Target, the immunodominant antigen from Staphylococcus: MNQLVKVTLATGLALSAMVATTSSMTSNSTFIAHGSENIDYQVNGYTTDANDFILEPSFIEAVKNNNFVINGYNITGNEQQESSMIDIYDQIIAKTGEQTASMVDFEVKKGAVSKEALIEQYGQPIEKPFESAQGFDYRYHIGDNIVQYIVEDGYVKDVQINAENE

Starting design, a 67-residue minibinder: DEPVEVILTRERLPNGRPAIWMDIRNADYELYRKIIKLFQQYYNRIKRSRKALEWFKDLLEDWLEEQ

The binder's first strand pairs with target residues L4 to G12, and its second helix covers target V5, V7 and L9. Its first helix crosses a sheet where target M85, I92 and M103 lie among polar and acidic residues. All structures and outcomes here come from computer predictions of the interface, not from measurements.

## Variant 1

What happens with T9R in the first strand and K57R in the second helix?

Result: Predicted binding is essentially unchanged, and the starting design stays. Binder R9 forms a salt bridge with target E127 but nears the positive target R139, and neighbouring backbone hydrogen bonds disappear, so gains and losses may cancel. Binder R57 still touches target V7 and L9.

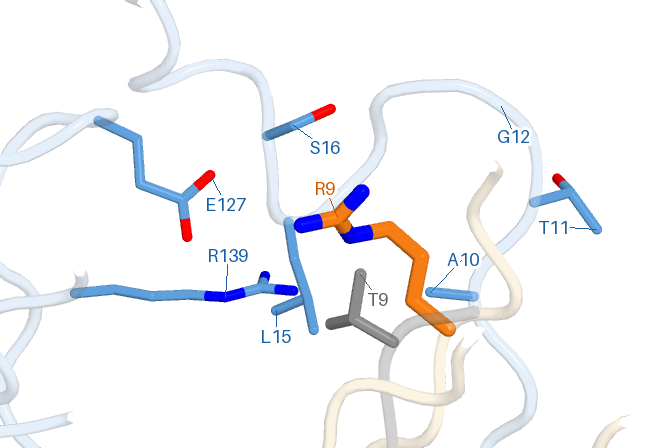
T9R near target A10, E127 and R139, with the old side chain gray, the new one orange and target residues blue. The close-ups each come from a single predicted structure, whose polar contacts are dashed; the text counts only contacts that most of the models share.

## Variant 2

Does P3I, just before the first strand, matter?

Result: It is predicted to be neutral and is not kept. Isoleucine retains proline's contact with target L4 and adds target V5, apparently to little effect.

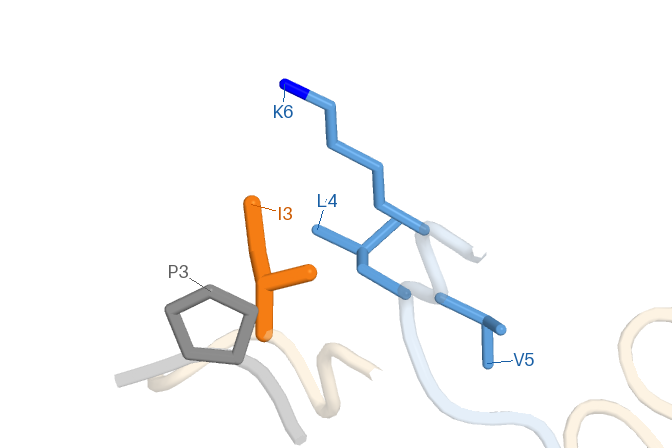
P3I beside target L4, V5 and K6.

## Variant 3

What about R12K and W21F in the strands, with K47A in the first helix?

Result: The variant underperforms in silico and is dropped. It cannot be placed reliably on the target. Alanine cannot keep lysine's salt bridge to target E164, and phenylalanine offers target R139 less surface than tryptophan, so either could contribute. Binder R12 has no stable contact to lose.

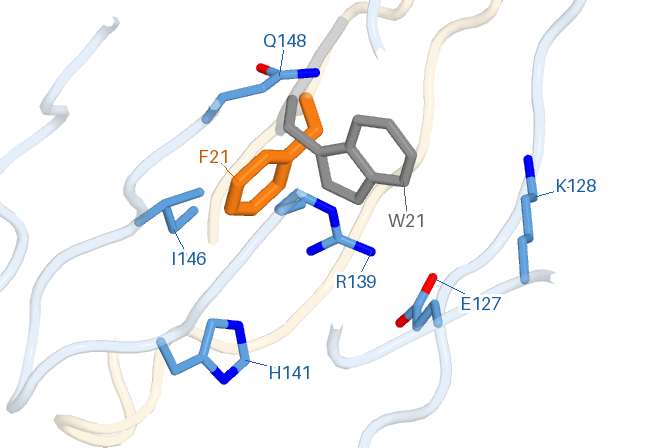
W21F, overlaid on the earlier pose, near target E127, R139 and I146.

## Variant 4

How do N26S in the second strand and Q40Y in the first helix fare?

Result: Predicted binding is greatly improved, making this the best design so far. Like glutamine, binder Y40 lies against target M85 and M103, but it also covers target Q160 and N162, and its hydrogen bond goes to Q160 instead of N162. A ring with a polar tip plausibly suits this partly greasy, partly polar patch. Binder S26 only grazes target A133, though neither replacement is tested alone.

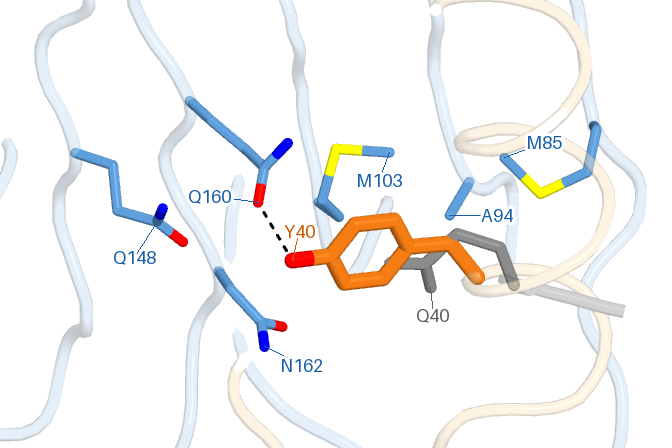
Q40Y among target M85, M103, Q160 and N162.

## Variant 5

What does R45K do in the first helix?

Result: Predicted binding holds level, so arginine stays. It only brushes target Q81 and E82 in this model, which may be why lysine's lack of a lasting contact costs little.

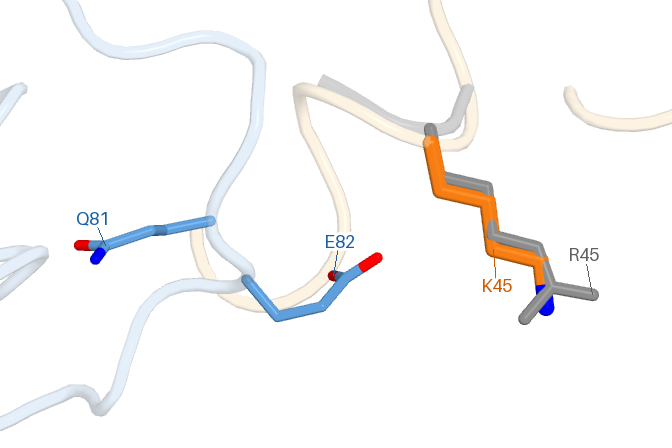
R45K near target Q81 and E82.

## Variant 6

What follows from L64Y, late in the second helix?

Result: The replacement is neutral in silico and is not adopted. Tyrosine keeps leucine's contact with target V5, reaches target L4 and hydrogen-bonds to target Q3. Losses elsewhere, including binder E65 against target V5, may offset this.

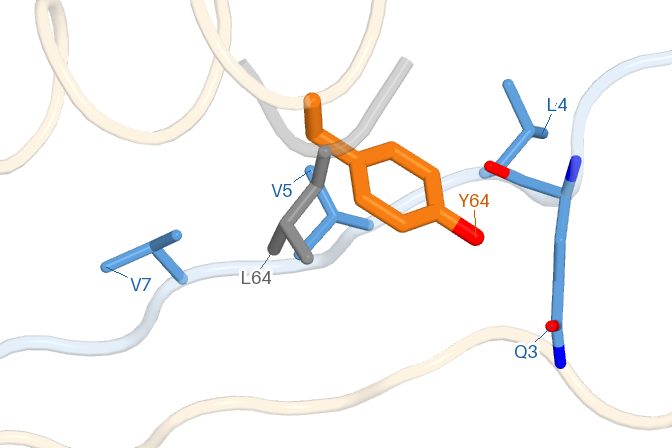
L64Y beside target Q3, L4 and V5.

## Variant 7

How does the loop replacement N15D combine with Y40W and E65R in the helices?

Result: Predicted binding is sharply reduced, and all three are discarded. No dependable arrangement emerges. Aspartate would put a negative charge where asparagine hydrogen-bonds to the acidic target D144, and tryptophan lacks tyrosine's hydroxyl and may crowd target Q160. Binder E65's contact with target V5 is also at stake.

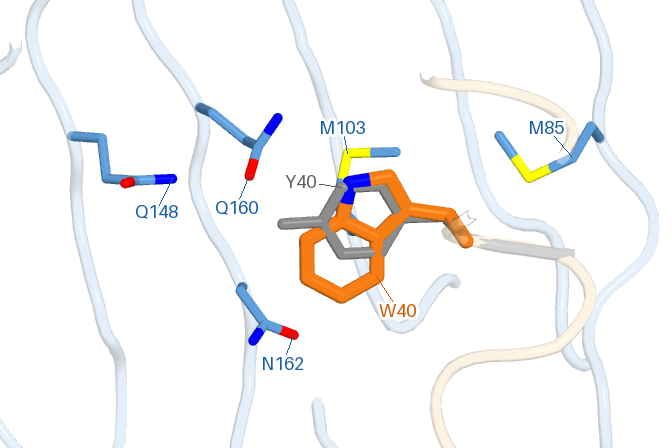
Y40W among target M85, M103, Q160 and N162.

## Variant 8

What is the effect of R10P in the first strand?

Result: It outperforms in silico and becomes the best design so far. The contacts do not readily explain why: arginine's backbone hydrogen bonds to target A10 and G12 give way to glancing contact, although binder M22 gains a backbone hydrogen bond to target R139. Proline restricts the backbone and may favor a useful local shape.

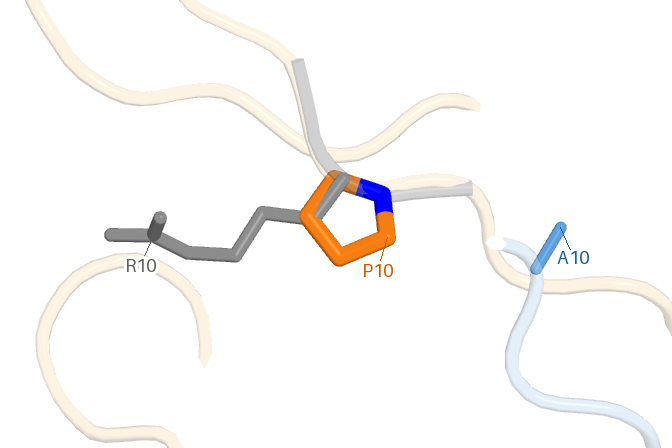
R10P beside target A10.

## Variant 9

What comes of R17Y in the second strand and L53F in the second helix?

Result: The pair is predicted to be deleterious and is dropped. Tyrosine stays against target E164 but forfeits arginine's salt bridges to target E79 and E164. Phenylalanine loses leucine's contact with target L9, and the first strand's pairing loosens. Either replacement could be responsible.

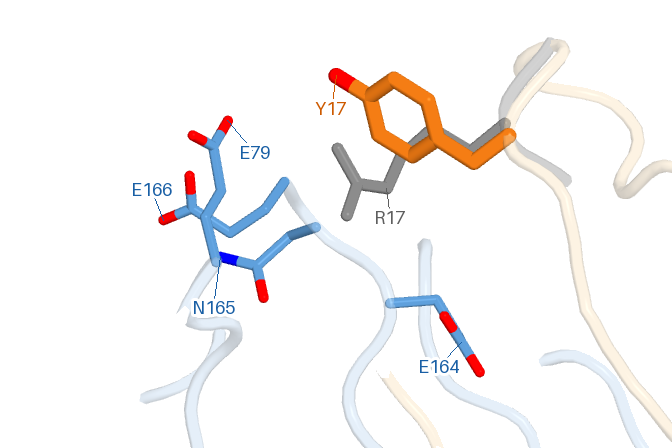
R17Y near target E79, E164, N165 and E166.

## Variant 10

What if the first helix takes Y29R, Y32I and I36E?

Result: This variant underperforms severely in silico and is rejected. Its position on the target is uncertain. It removes tyrosines that hydrogen-bond to target D105, E107 and D158, and puts a charge where binder I36 meets the hydrophobic target I92. Each change is plausibly costly.

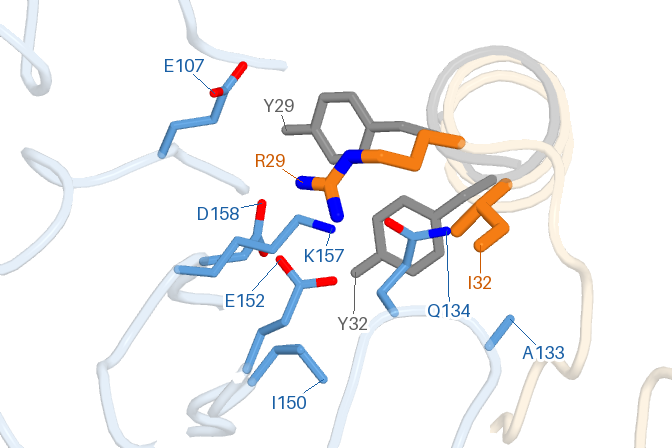
Y29R and Y32I, overlaid on the earlier pose, near target E107, Q134 and D158.

## Variant 11

How about W21L in the second strand, with Y29R and Y40Q in the first helix?

Result: Predicted binding falls steeply, and nothing is kept. The complex cannot be modelled with confidence. Aromatic surface is removed opposite target R139, K157 and M103, which may explain the loss, but the individual effects cannot be separated.

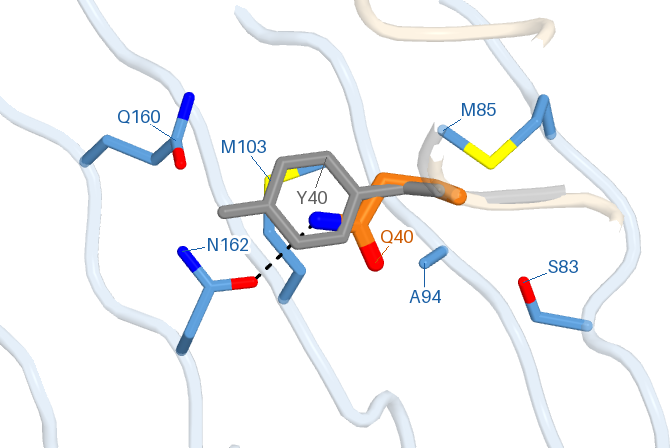
Y40Q among target M85, M103, Q160 and N162.

## Variant 12

Does R25L in the second strand make a difference?

Result: Predicted binding is about the same, and arginine remains. Leucine trades faint contacts with target E131 and A133 for packing against target F130, a hydrophobic match that brings no evident advantage.

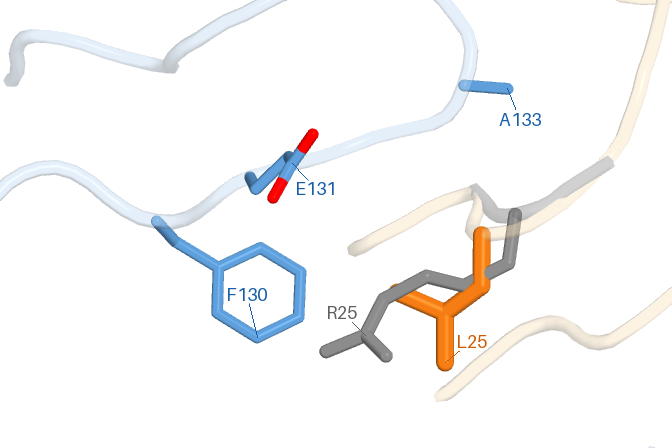
R25L near target F130, E131 and A133.

## Variant 13

What do N44Y, R48N and R50Y do around the turn between the helices?

Result: Together they reduce predicted binding and are set aside. Binder Y44 rests on target Q80, Q81 and S102 but lacks asparagine's hydrogen bond to the target N78 backbone. Binder N48 loses the salt bridge to target E79, and binder Y50 largely lets go of target L9. The new packing seems not to repay these losses.

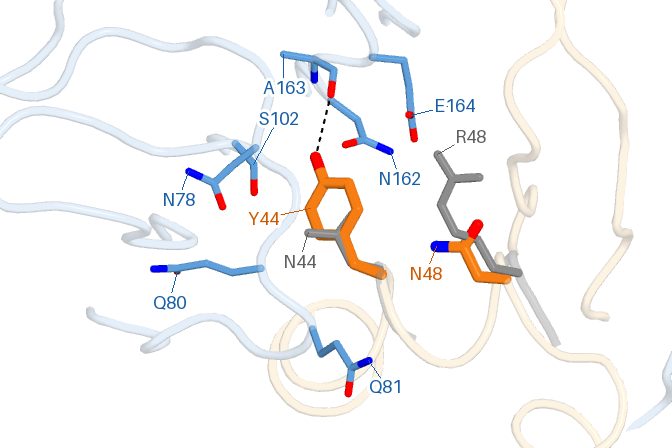
N44Y and R48N near target N78, Q80, Q81 and S102.

## Variant 14

How does E65L, at the end of the second helix, compare?

Result: It is predicted to be neutral, so glutamate stays. Both side chains lie against target V5, suggesting that this contact does not depend on charge.

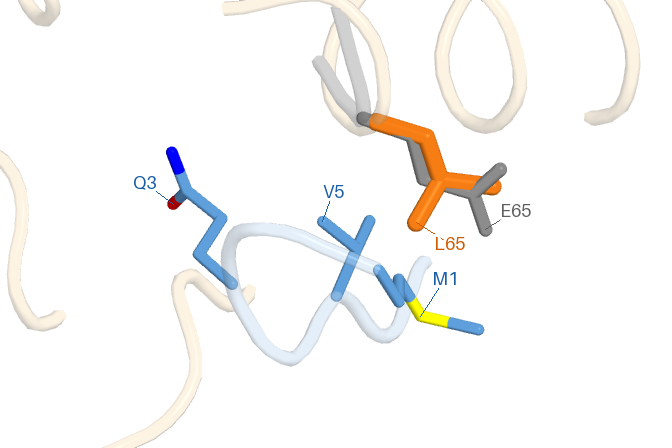
E65L near target M1, Q3 and V5.

## Variant 15

What happens with Y43H and K57L, one in each helix?

Result: The pair is strongly deleterious in silico and is discarded. Direct contacts hardly explain so large a drop: histidine keeps tyrosine's hydrogen bonds to target N162 and E164, losing only packing on N162, and leucine still meets target V7 and L9. Binder R17's looser hold on target E164 may contribute.

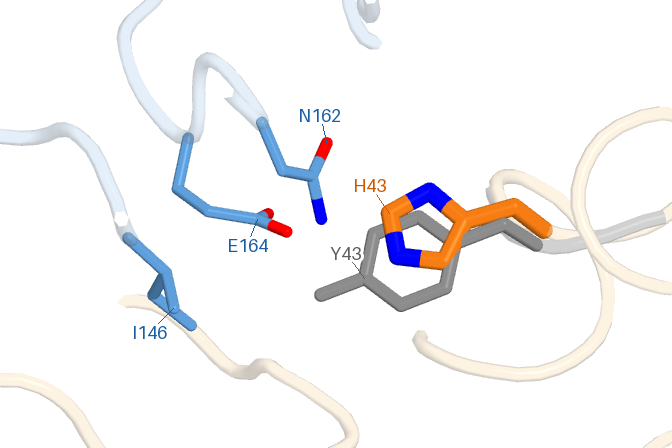
Y43H beside target I146, N162 and E164.

## Variant 16

What about I7L and E11R in the first strand, with E61R in the second helix?

Result: Predicted binding is improved, and all three enter the best design so far. Where glutamate only skims target H141, binder R11 forms a salt bridge with target E127. Binder L7 settles more firmly on target T8, while binder R61 eases away from target V7. Better charge matching is a plausible cause, though no variant isolates it.

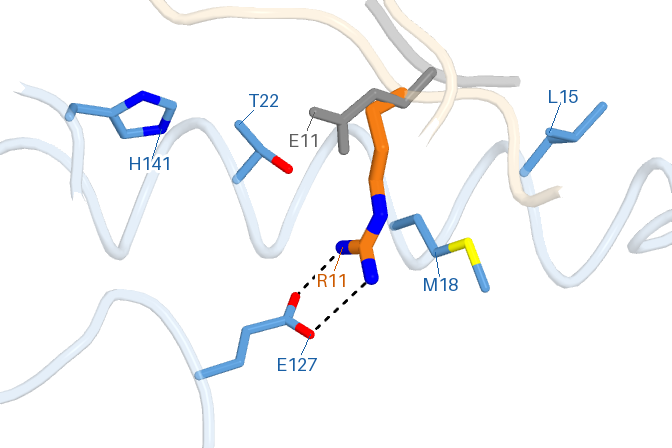
E11R near target L15, E127 and H141.

## Variant 17

How do the helix replacements Y29S, Q41F and E65S fare?

Result: The variant underperforms in silico and is dropped. Binder S29 hydrogen-bonds to target E107 but loses the ring's packing and its bond to target D158. Binder F41 loosens from target S83 and M85, and binder S65 leaves target V5. The binder also shifts and loses strand pairing, so the cost may be widely spread.

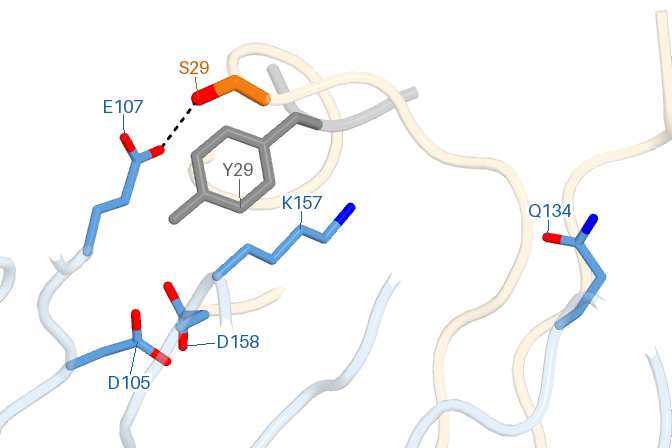
Y29S near target E107, Q134, K157 and D158.

## Variant 18

What if the strands carry L7Q, P10S and A27S?

Result: Predicted binding is reduced, and none is carried forward. Binder positions 7 and 10 lose their packing on target T8 and L9, perhaps because polar side chains suit that surface less. A backbone hydrogen bond to target Q134 moves from binder position 27 to 26.

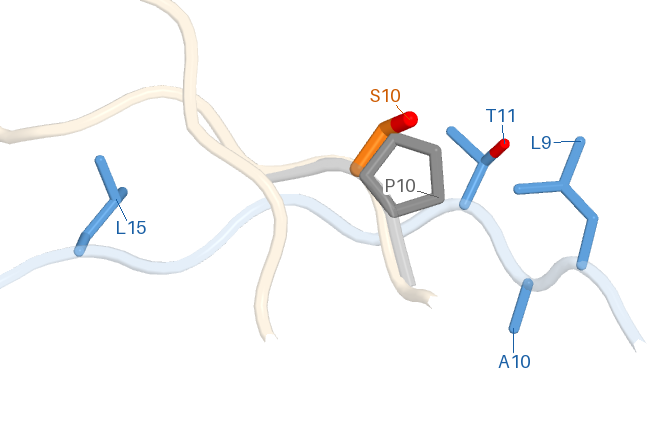
P10S beside target L9, A10 and T11.

## Variant 19

What follows from V4T in the first strand, with R33L and R48W in the first helix?

Result: The combination is predicted to be highly deleterious and is rejected. No trustworthy placement results. Removing the arginines rules out their salt bridges to target D87 and E79, a likely cost. Binder V4 pairs with target L4 and K6 through its backbone, so threonine's role is unclear.

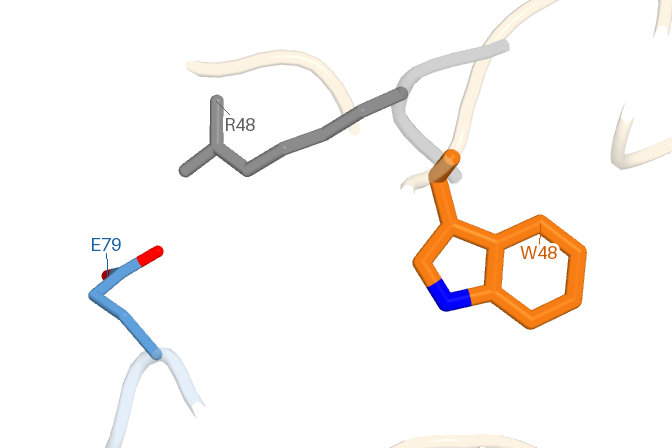
R48W, overlaid on the earlier pose, near target E79.

## Which design is best overall?

Variant 16 far outperforms the start in silico, carrying I7L, R10P, E11R, N26S, Q40Y and E61R in a confidently modelled interface.

Its sequence: DEPVEVLLTPRRLPNGRPAIWMDIRSADYELYRKIIKLFYQYYNRIKRSRKALEWFKDLLRDWLEEQ

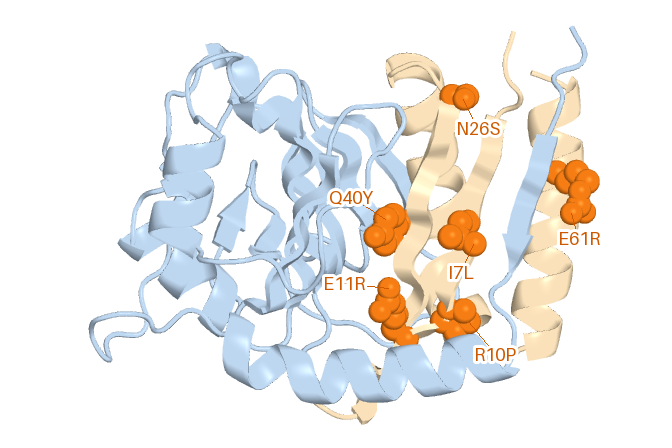
The final complex, with the target pale blue, the binder pale orange and side chains that differ from the start as orange spheres.

## What does this target want from a binder?

The predictions favor backbone pairing from binder positions 4, 6 and 8, proline at 10, and a second helix that covers target V5, V7 and L9. They also favor aromatic side chains: binder W21 against target R139, and tyrosines at binder positions 29, 32, 40 and 43 that both pack and hydrogen-bond. Positive residues at binder positions 11, 17, 33, 37, 47 and 48 complement target E79, D87, E127 and E164.

Variants that remove these rings or salt bridges, or add negative charge near target D144 or I92, have reduced predicted binding, although that evidence comes from combined replacements. Extra hydrophobic surface at binder positions 3, 25, 64 or 65 is predicted to add little.